# Fitting an antibody to a bacterial UPF0033 domain

The surface this antibody covers spans a loop near the target's N-terminus, the strand that follows, one face of a helix and the stretch just beyond it. The target is a bacterial UPF0033 domain-containing protein, and the binder is an Fv, numbered sequentially along each chain.

Target sequence: MTPPIDRASLVPGATVDFEDMGCGDLAIALMDAMKPLQPGQILKVRALDSGAVEDIPAWCRMRGHALLLSPDEQDREHYYIQKGA

Starting binder: VH: QVQLVQSGAEVKKPGASVKLSCKASGFDFEDYYISWVRQAPGQGLEWMGEIDPYDGNTNYAQKFQGRVTITADTSTSTAYMELSSLRSEDTAVYYCARSRPKRVGRIIIELYIPDESWGQGTLVTVSS VL: DIQMTQSPSSLSASVGDKVTITCHASQGIGYYLAWYQQKPGKAPKPLIYAVSNLQSGVPSRFSGGGSGADYTLTISSLQPEDFATYYCQQLYSSTWTFGQGTKVEIK

Structure prediction before any mutation:
Amino acid sequence: MTPPIDRASLVPGATVDFEDMGCGDLAIALMDAMKPLQPGQILKVRALDSGAVEDIPAWCRMRGHALLLSPDEQDREHYYIQKGA
Amino acid sequence: QVQLVQSGAEVKKPGASVKLSCKASGFDFEDYYISWVRQAPGQGLEWMGEIDPYDGNTNYAQKFQGRVTITADTSTSTAYMELSSLRSEDTAVYYCARSRPKRVGRIIIELYIPDESWGQGTLVTVSS
Amino acid sequence: DIQMTQSPSSLSASVGDKVTITCHASQGIGYYLAWYQQKPGKAPKPLIYAVSNLQSGVPSRFSGGGSGADYTLTISSLQPEDFATYYCQQLYSSTWTFGQGTKVEIK
Repeated sequence: MTPPIDRASLVPGATVDFEDMGCGDLAIALMDAMKPLQPGQILKVRALDSGAVEDIPAWCRMRGHALLLSPDEQDREHYYIQKGA
Repeated sequence: QVQLVQSGAEVKKPGASVKLSCKASGFDFEDYYISWVRQAPGQGLEWMGEIDPYDGNTNYAQKFQGRVTITADTSTSTAYMELSSLRSEDTAVYYCARSRPKRVGRIIIELYIPDESWGQGTLVTVSS
Repeated sequence: DIQMTQSPSSLSASVGDKVTITCHASQGIGYYLAWYQQKPGKAPKPLIYAVSNLQSGVPSRFSGGGSGADYTLTISSLQPEDFATYYCQQLYSSTWTFGQGTKVEIK
């Protein structure tokens, strides 16, 4: 069990805004967004589709990326994903 | 592997123009800005401008506005920089670099990471 | 164009010294600050992105800091391979700019 990560301590290497992009397009967009990053670098993702709350964590597990933060009371729109090996 | 291969050294007289090339490979050429940076002997780096090869849009540093023209040929994955009205102070090594992506696939990304992919540099000597 | 001013323009230091280089932007640039190392005859090599994050393969003796418009690069214990010229760069505007450079020389 890890304590909650402070959003202010995360420095993204890149930011993307997918707006309300749906699940099929979202997976492709996440793959594309990760391309310019190296392992350990962080992608900050704005995703508003109601399915993203389930789809992004599943995608991260499938691809071996670390989902550091999901939307919460402090920030209802952003995910922070650290690129895996 | 990302590569940028530049054209060879040039010797020019004042008042002439020079056009340098930068052939890119190992990445989707239309997805990244290509920038040009020069460095006069013993001096610092000067960013000259950039091009988005997808739509041909350019941004130029104020110092070079009116003298620099950056173009791209997506069919050959080659960027070009032309500098006109050359002066002796234009003697420098000119680098191209892959810079931040504007598009990756169909998405737009804001990348805060400087690209490690620089060309080898092209020496342009302007002498009277 | 956003002006980037480095200080000092040059310095002399010995192996093992702590070196601090500063960079001032003419306006706030947030995270959009990078540091480069350049050795003679070579293209610049990025060291730090987004103010404080080390590029892959950069030794932990390098660190970056700052916010708003004022930034630092620190080398905690200078090594022989660190004698080079260092540049800051803003990536905030569509017209990028470099600082004028700081040459770090062996004493």

The heavy-chain CDR-H3 loop lies along target strand residues A14 to V16 and against helix residues A29, D32, A33 and K35. The light chain meets target V11 and Q41.

Every structure and binding outcome here comes from computation, not measurement. Each design is built on, and compared with, the baseline, meaning the best design up to that point.

## Heavy-chain L111V

Heavy-chain L111, in CDR-H3, rests against target A14 and P36. What does L111V do to the binder's affinity?

Prediction: Affinity increases greatly, and this design becomes the baseline.

Valine keeps the P36 contact and gives up A14. Being a carbon shorter, it may let the loop settle more comfortably, while its branching near the backbone suits an extended chain.

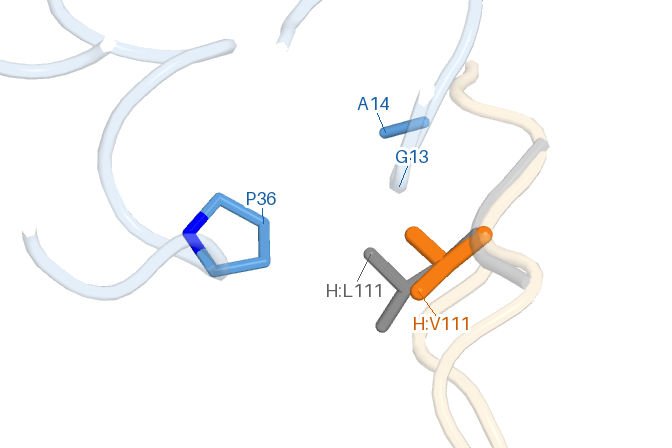
Heavy-chain L111V beside target G13, A14 and P36, with the old side chain gray, the new one orange and target residues blue. The close-ups each come from a single predicted structure, whose polar contacts are dashed; only those that persist from model to model count as bonds in the text.

## Light-chain Y49D + S56P

Light-chain framework residue Y49 leans on target Q41, and S56, in CDR-L2, only grazes target Q38. Does Y49D + S56P sacrifice binding strength?

Prediction: Yes, a great deal of it, so the baseline stands.

The model finds no reliable placement for this binder. Aspartate replaces a broad ring with a small charge, and proline constrains the backbone. Either could be responsible.

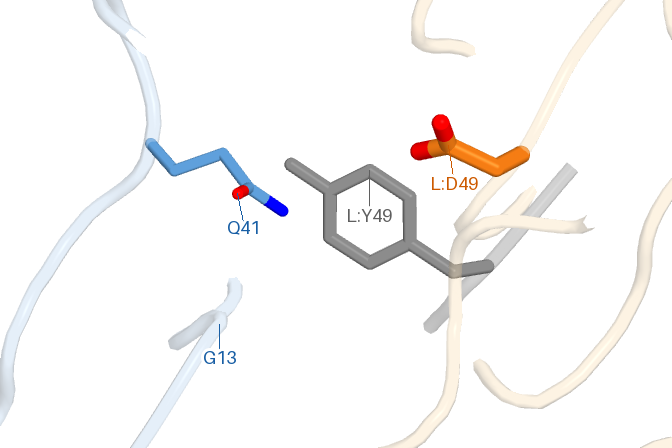
Light-chain Y49D near target G13 and Q41.

## Heavy-chain V104L

In the baseline, heavy-chain V104 of CDR-H3 touches target D32, K35 and P36, around the end of the helix. Weaker or stronger: the binder with V104L?

Prediction: Weaker, and valine stays.

Leucine retains only D32. Both side chains are hydrophobic, so the likely problem is shape, with compact valine fitting where the longer leucine cannot.

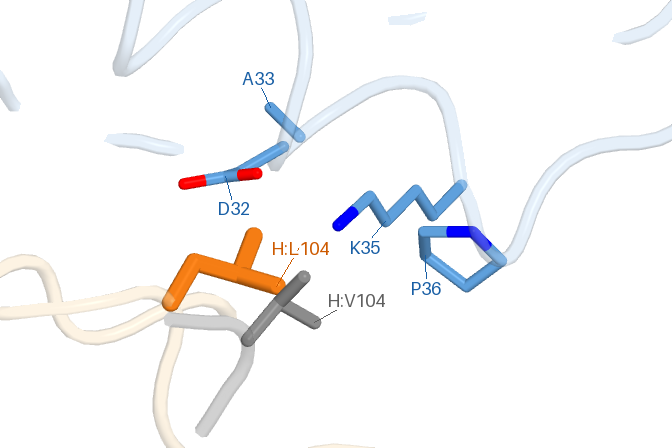
Heavy-chain V104L with target D32, A33, K35 and P36.

## Heavy-chain I107G

Heavy-chain I107, also in CDR-H3, sits against target F18, A29, D32 and A33, a largely hydrophobic patch. Would the I107G variant bind more weakly than the baseline, or more strongly?

Prediction: Much more weakly, most likely.

Glycine merely brushes target D17, F18 and M21, and the loop shifts. Heavy-chain V104 leaves K35 for A29 and A33, while heavy-chain I108 forms a backbone hydrogen bond with D17. These new contacts apparently cannot replace the buried isoleucine.

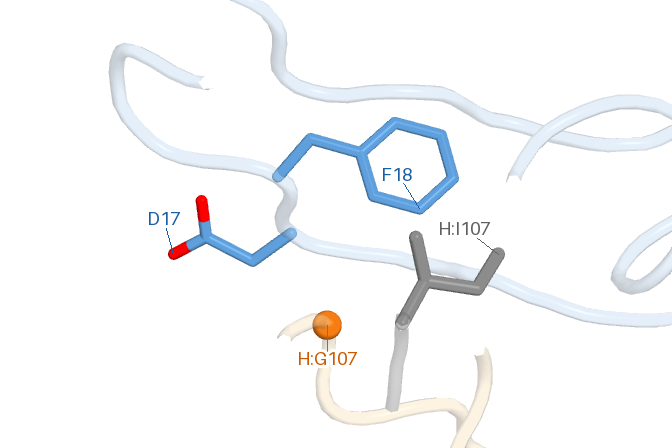
Heavy-chain I107G near target D17 and F18, with the old binder laid onto the new pose.

## Heavy-chain I107D

The baseline still has isoleucine on that patch between target F18 and the helix. How does I107D affect affinity?

Prediction: Affinity falls sharply.

No dependable pose emerges. Burying a carboxylate among nonpolar groups is costly, and nearby target D32 would probably repel it.

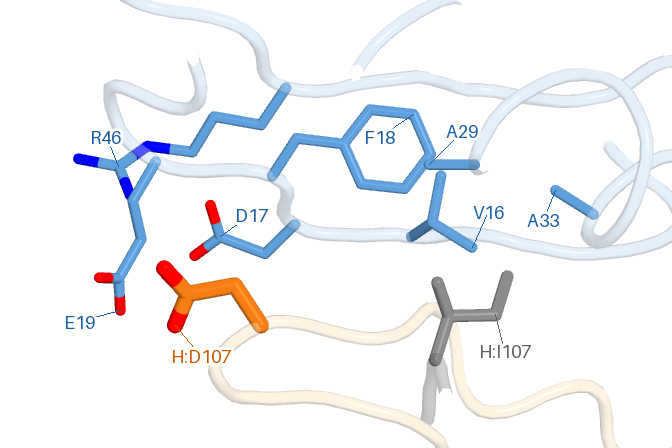
Heavy-chain I107D laid onto the earlier design's pose, among target residues including F18, A29 and A33.

## Heavy-chain E110D + light-chain Y31A

Heavy-chain E110, in CDR-H3, makes a backbone-to-backbone hydrogen bond with target T15. Light-chain Y31, in CDR-L1, covers target V11 and P12. Does E110D + Y31A cost binding strength?

Prediction: No, strength improves, and both mutations join L111V in the baseline.

Aspartate preserves the T15 bond and the negative charge, while alanine touches V11 but no longer P12. These contacts do not explain the gain, and neither mutation can be credited alone.

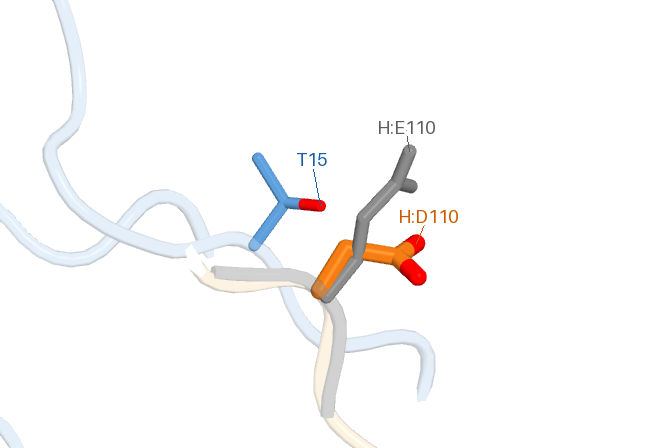
Heavy-chain E110D beside target T15.

## Heavy-chain Y112K + light-chain A31Y

In this baseline, heavy-chain Y112 of CDR-H3 hydrogen-bonds to target G13, backbone to backbone, and light-chain A31 touches target V11. Weaker or stronger: the binder with Y112K + A31Y?

Prediction: Weaker, so neither mutation is kept.

Lysine maintains the G13 bond, and the restored tyrosine touches V11. With the same partners as before, the contacts do not reveal which mutation hurts.

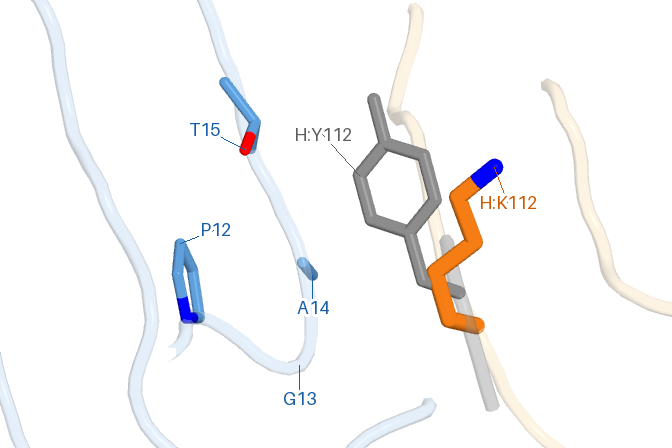
Heavy-chain Y112K alongside target P12, G13, A14 and T15.

## Heavy-chain Y112K

Now heavy-chain Y112, with its backbone bond to target G13, changes alone. Would the Y112K variant bind more weakly than the baseline, or more strongly?

Prediction: Far more weakly, most likely.

The bond again survives, which points to the side chain. In the starting design, the tyrosine lies over target P12, G13 and A14 and hydrogen-bonds to T15. It may still shelter this edge or support the loop in a way flexible, charged lysine cannot. The milder loss with A31Y suggests that light-chain Y31 helps in the lysine background.

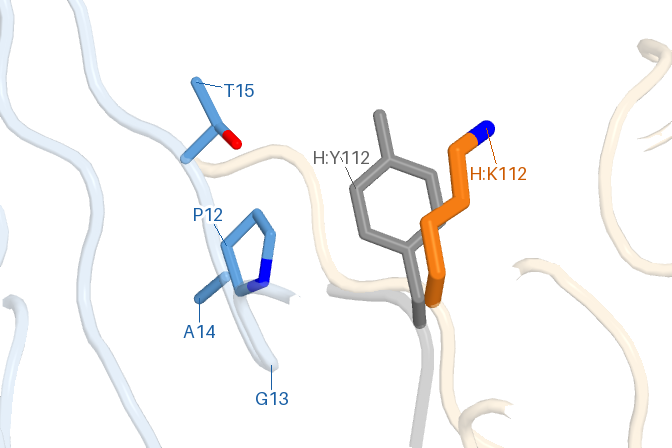
Heavy-chain Y112K as a single mutation, with target P12 through T15.

## Heavy-chain I107R

Heavy-chain I107 continues to contact target F18, A29, D32 and A33. What effect does I107R have on affinity?

Prediction: Affinity drops steeply.

Arginine could in principle pair with D32, but the complex cannot be modelled with confidence. With both charges faring badly, this site seems to call for nonpolar packing.

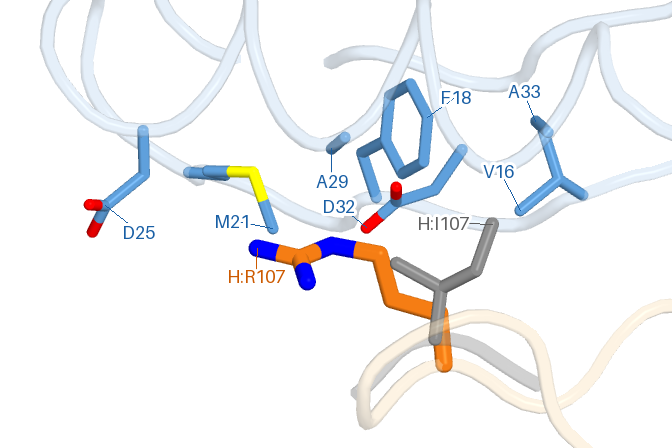
Heavy-chain I107R among target residues including F18, D25, A29 and D32.

## Heavy-chain I109L + Y112K

Heavy-chain I109, in CDR-H3, bridges target strand and helix by touching A14, V16, A33 and P36. Heavy-chain Y112 holds its backbone bond to target G13. Does I109L + Y112K sacrifice binding strength?

Prediction: Yes, heavily.

Leucine loses A14, lysine keeps the G13 bond, and heavy-chain I107 comes away from D32 and A33. Elsewhere, heavy-chain V111 reaches A14, heavy-chain E116 hydrogen-bonds to Q38 and light-chain Y32 meets V11. Since Y112K alone is already predicted to be very damaging, this design says little about leucine.

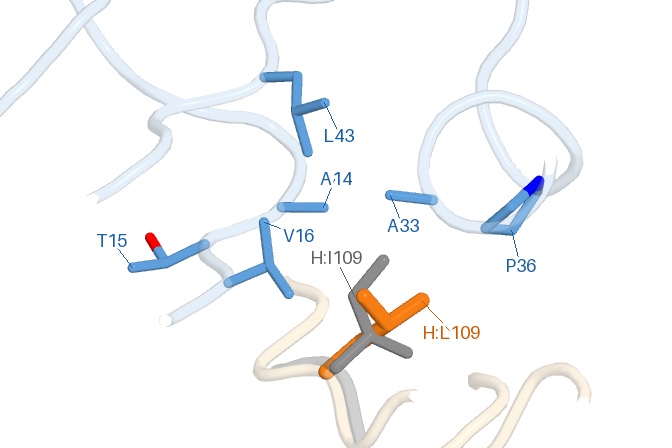
Heavy-chain I109L with target residues including A14, V16, A33 and P36.

## Heavy-chain I109L

Here the isoleucine spanning target A14, V16, A33 and P36 is the only residue replaced. Weaker or stronger: the binder with I109L?

Prediction: Much weaker.

Leucine only skims G13, A14 and P36, and heavy-chain I107 loses D32. The two side chains are isomers, so moving the branch one carbon outward seems enough to spoil the fit and disturb a neighbor.

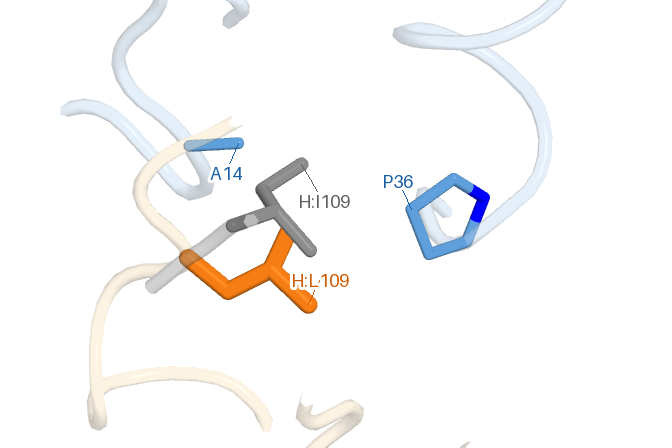
Heavy-chain I109L near target A14 and P36, with the old binder laid onto the new pose.

## Heavy-chain V111I

Heavy-chain V111 touches target P36. Would the V111I variant bind more weakly than the baseline, or more strongly?

Prediction: Much more weakly, in all likelihood, so valine remains.

Isoleucine contacts both A14 and P36, as the original leucine does. It shares valine's branching, so size is the better explanation: both larger residues reach A14 and may prop the loop away from its best position.

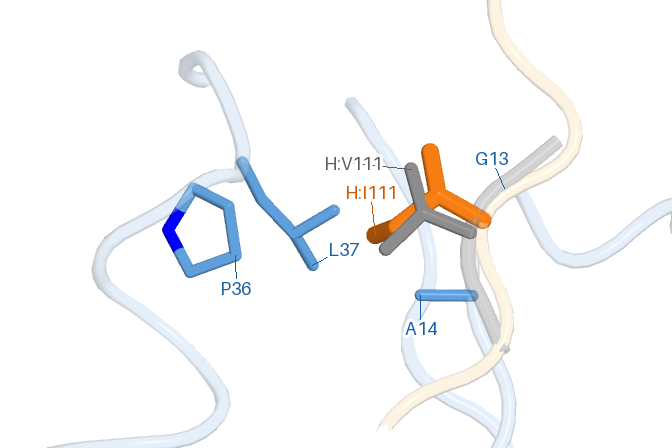
Heavy-chain V111I with target G13, A14, P36 and L37.

## Heavy-chain K102Y

Heavy-chain K102 lies in CDR-H3 but has no lasting contact with the target. How does K102Y change affinity?

Prediction: Affinity decreases greatly.

The binder has no trustworthy pose, and direct contacts offer no explanation. Lysine may help maintain the loop's shape, or its charge may complement this acidic target from a distance.

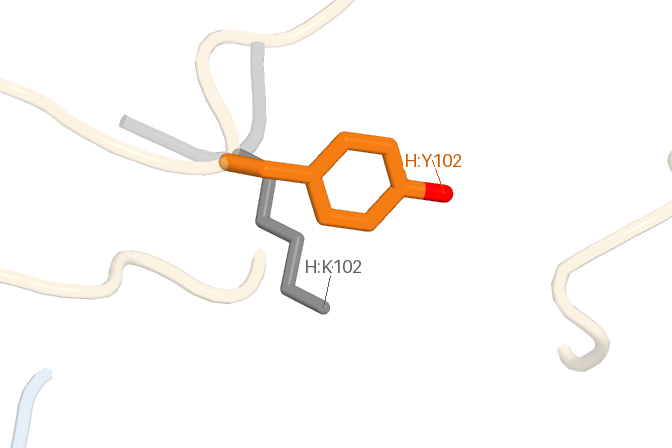
Heavy-chain K102Y, with no target residue close enough to be drawn.

## Heavy-chain I107Y

Heavy-chain I107 occupies the patch formed by target F18, A29, D32 and A33. Does I107Y give up binding strength?

Prediction: Yes, though less than glycine, aspartate or arginine does, and isoleucine stays.

Tyrosine lies against F18 and M21, leaving the isoleucine's helix contacts behind, and heavy-chain I109 loses V16. Heavy-chain V104 gains A33, heavy-chain E116 hydrogen-bonds to Q38 and light-chain Y49 reaches G13. The ring probably preserves some hydrophobic burial but is too bulky for the original seat.

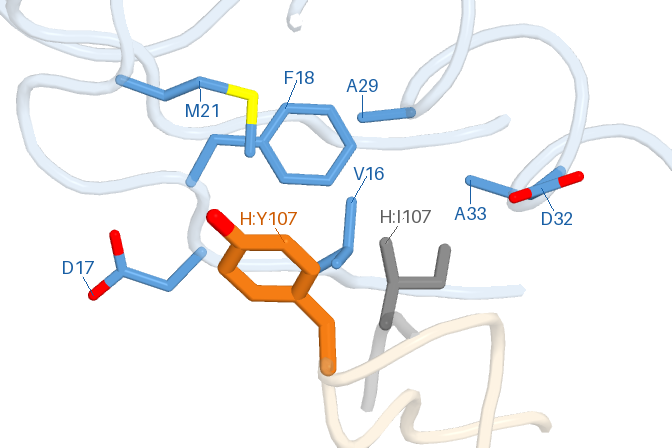
Heavy-chain I107Y among target residues including F18, M21, A29 and A33.

## Light-chain Y49M

In the baseline, light-chain Y49 both presses against target Q41 and hydrogen-bonds to it. Weaker or stronger: the binder with Y49M?

Prediction: Far weaker, and tyrosine is retained.

Methionine makes no persistent target contact. It has neither the flat ring nor the hydroxyl, so hydrophobicity alone appears insufficient. This also makes Y49D a plausible contributor to the loss predicted for Y49D + S56P.

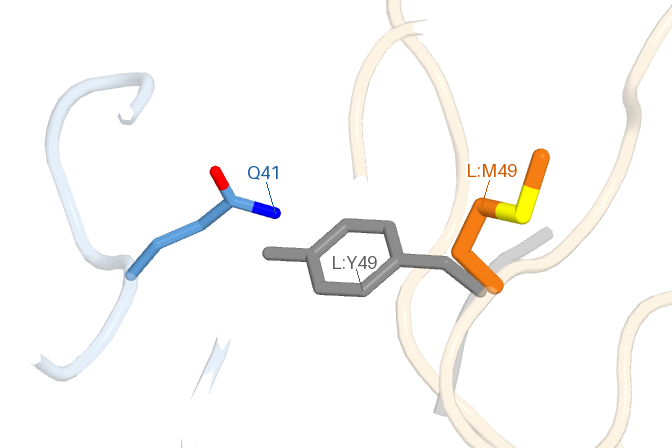
Light-chain Y49M beside target Q41.

## What this target wants from a binder

The best design carries heavy-chain E110D + L111V and light-chain Y31A. It is predicted to bind far better than the starting antibody, although its modelled interface is only moderately confident.

Final binder: VH: QVQLVQSGAEVKKPGASVKLSCKASGFDFEDYYISWVRQAPGQGLEWMGEIDPYDGNTNYAQKFQGRVTITADTSTSTAYMELSSLRSEDTAVYYCARSRPKRVGRIIIDVYIPDESWGQGTLVTVSS VL: DIQMTQSPSSLSASVGDKVTITCHASQGIGAYLAWYQQKPGKAPKPLIYAVSNLQSGVPSRFSGGGSGADYTLTISSLQPEDFATYYCQQLYSSTWTFGQGTKVEIK

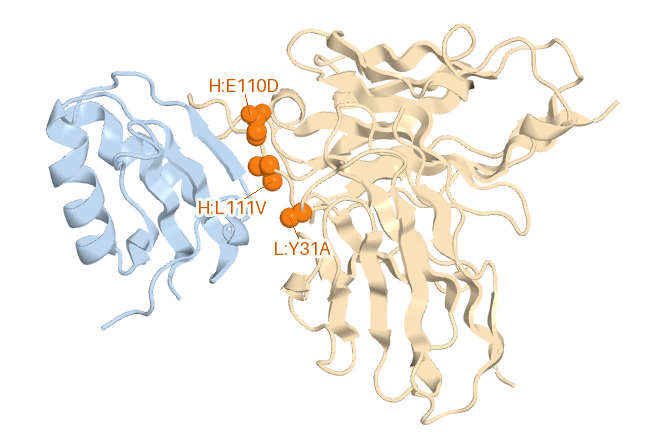
The final complex, with the target pale blue, the binder pale orange and side chains that differ from the start shown as orange spheres.

The predictions favor a CDR-H3 with precisely sized, β-branched hydrophobic side chains. Heavy-chain I107 suits the patch between target F18 and the helix, I109 bridges strand and helix, V104 fits the helix end, and V111 rests on target P36. Heavy-chain P101 and I113 add contacts with target P36 and Q41, respectively, but are untested.

They also favor a loop whose backbone pairs with target T15 and G13 through heavy-chain D110 and Y112, with tyrosine preferred to lysine at 112. On the light chain, Y49 supplies a ring and a hydrogen bond for target Q41. Light-chain A31 and A50 touch target V11, though A31 is supported only in combination with heavy-chain D110.

The predictions argue against charge, glycine or a bulky ring at heavy-chain 107, leucine at 104 or 109, and residues larger than valine at 111. They also favor keeping heavy-chain K102 despite its lack of steady contact. On this surface, even a conservative mutation can change the modelled fit greatly.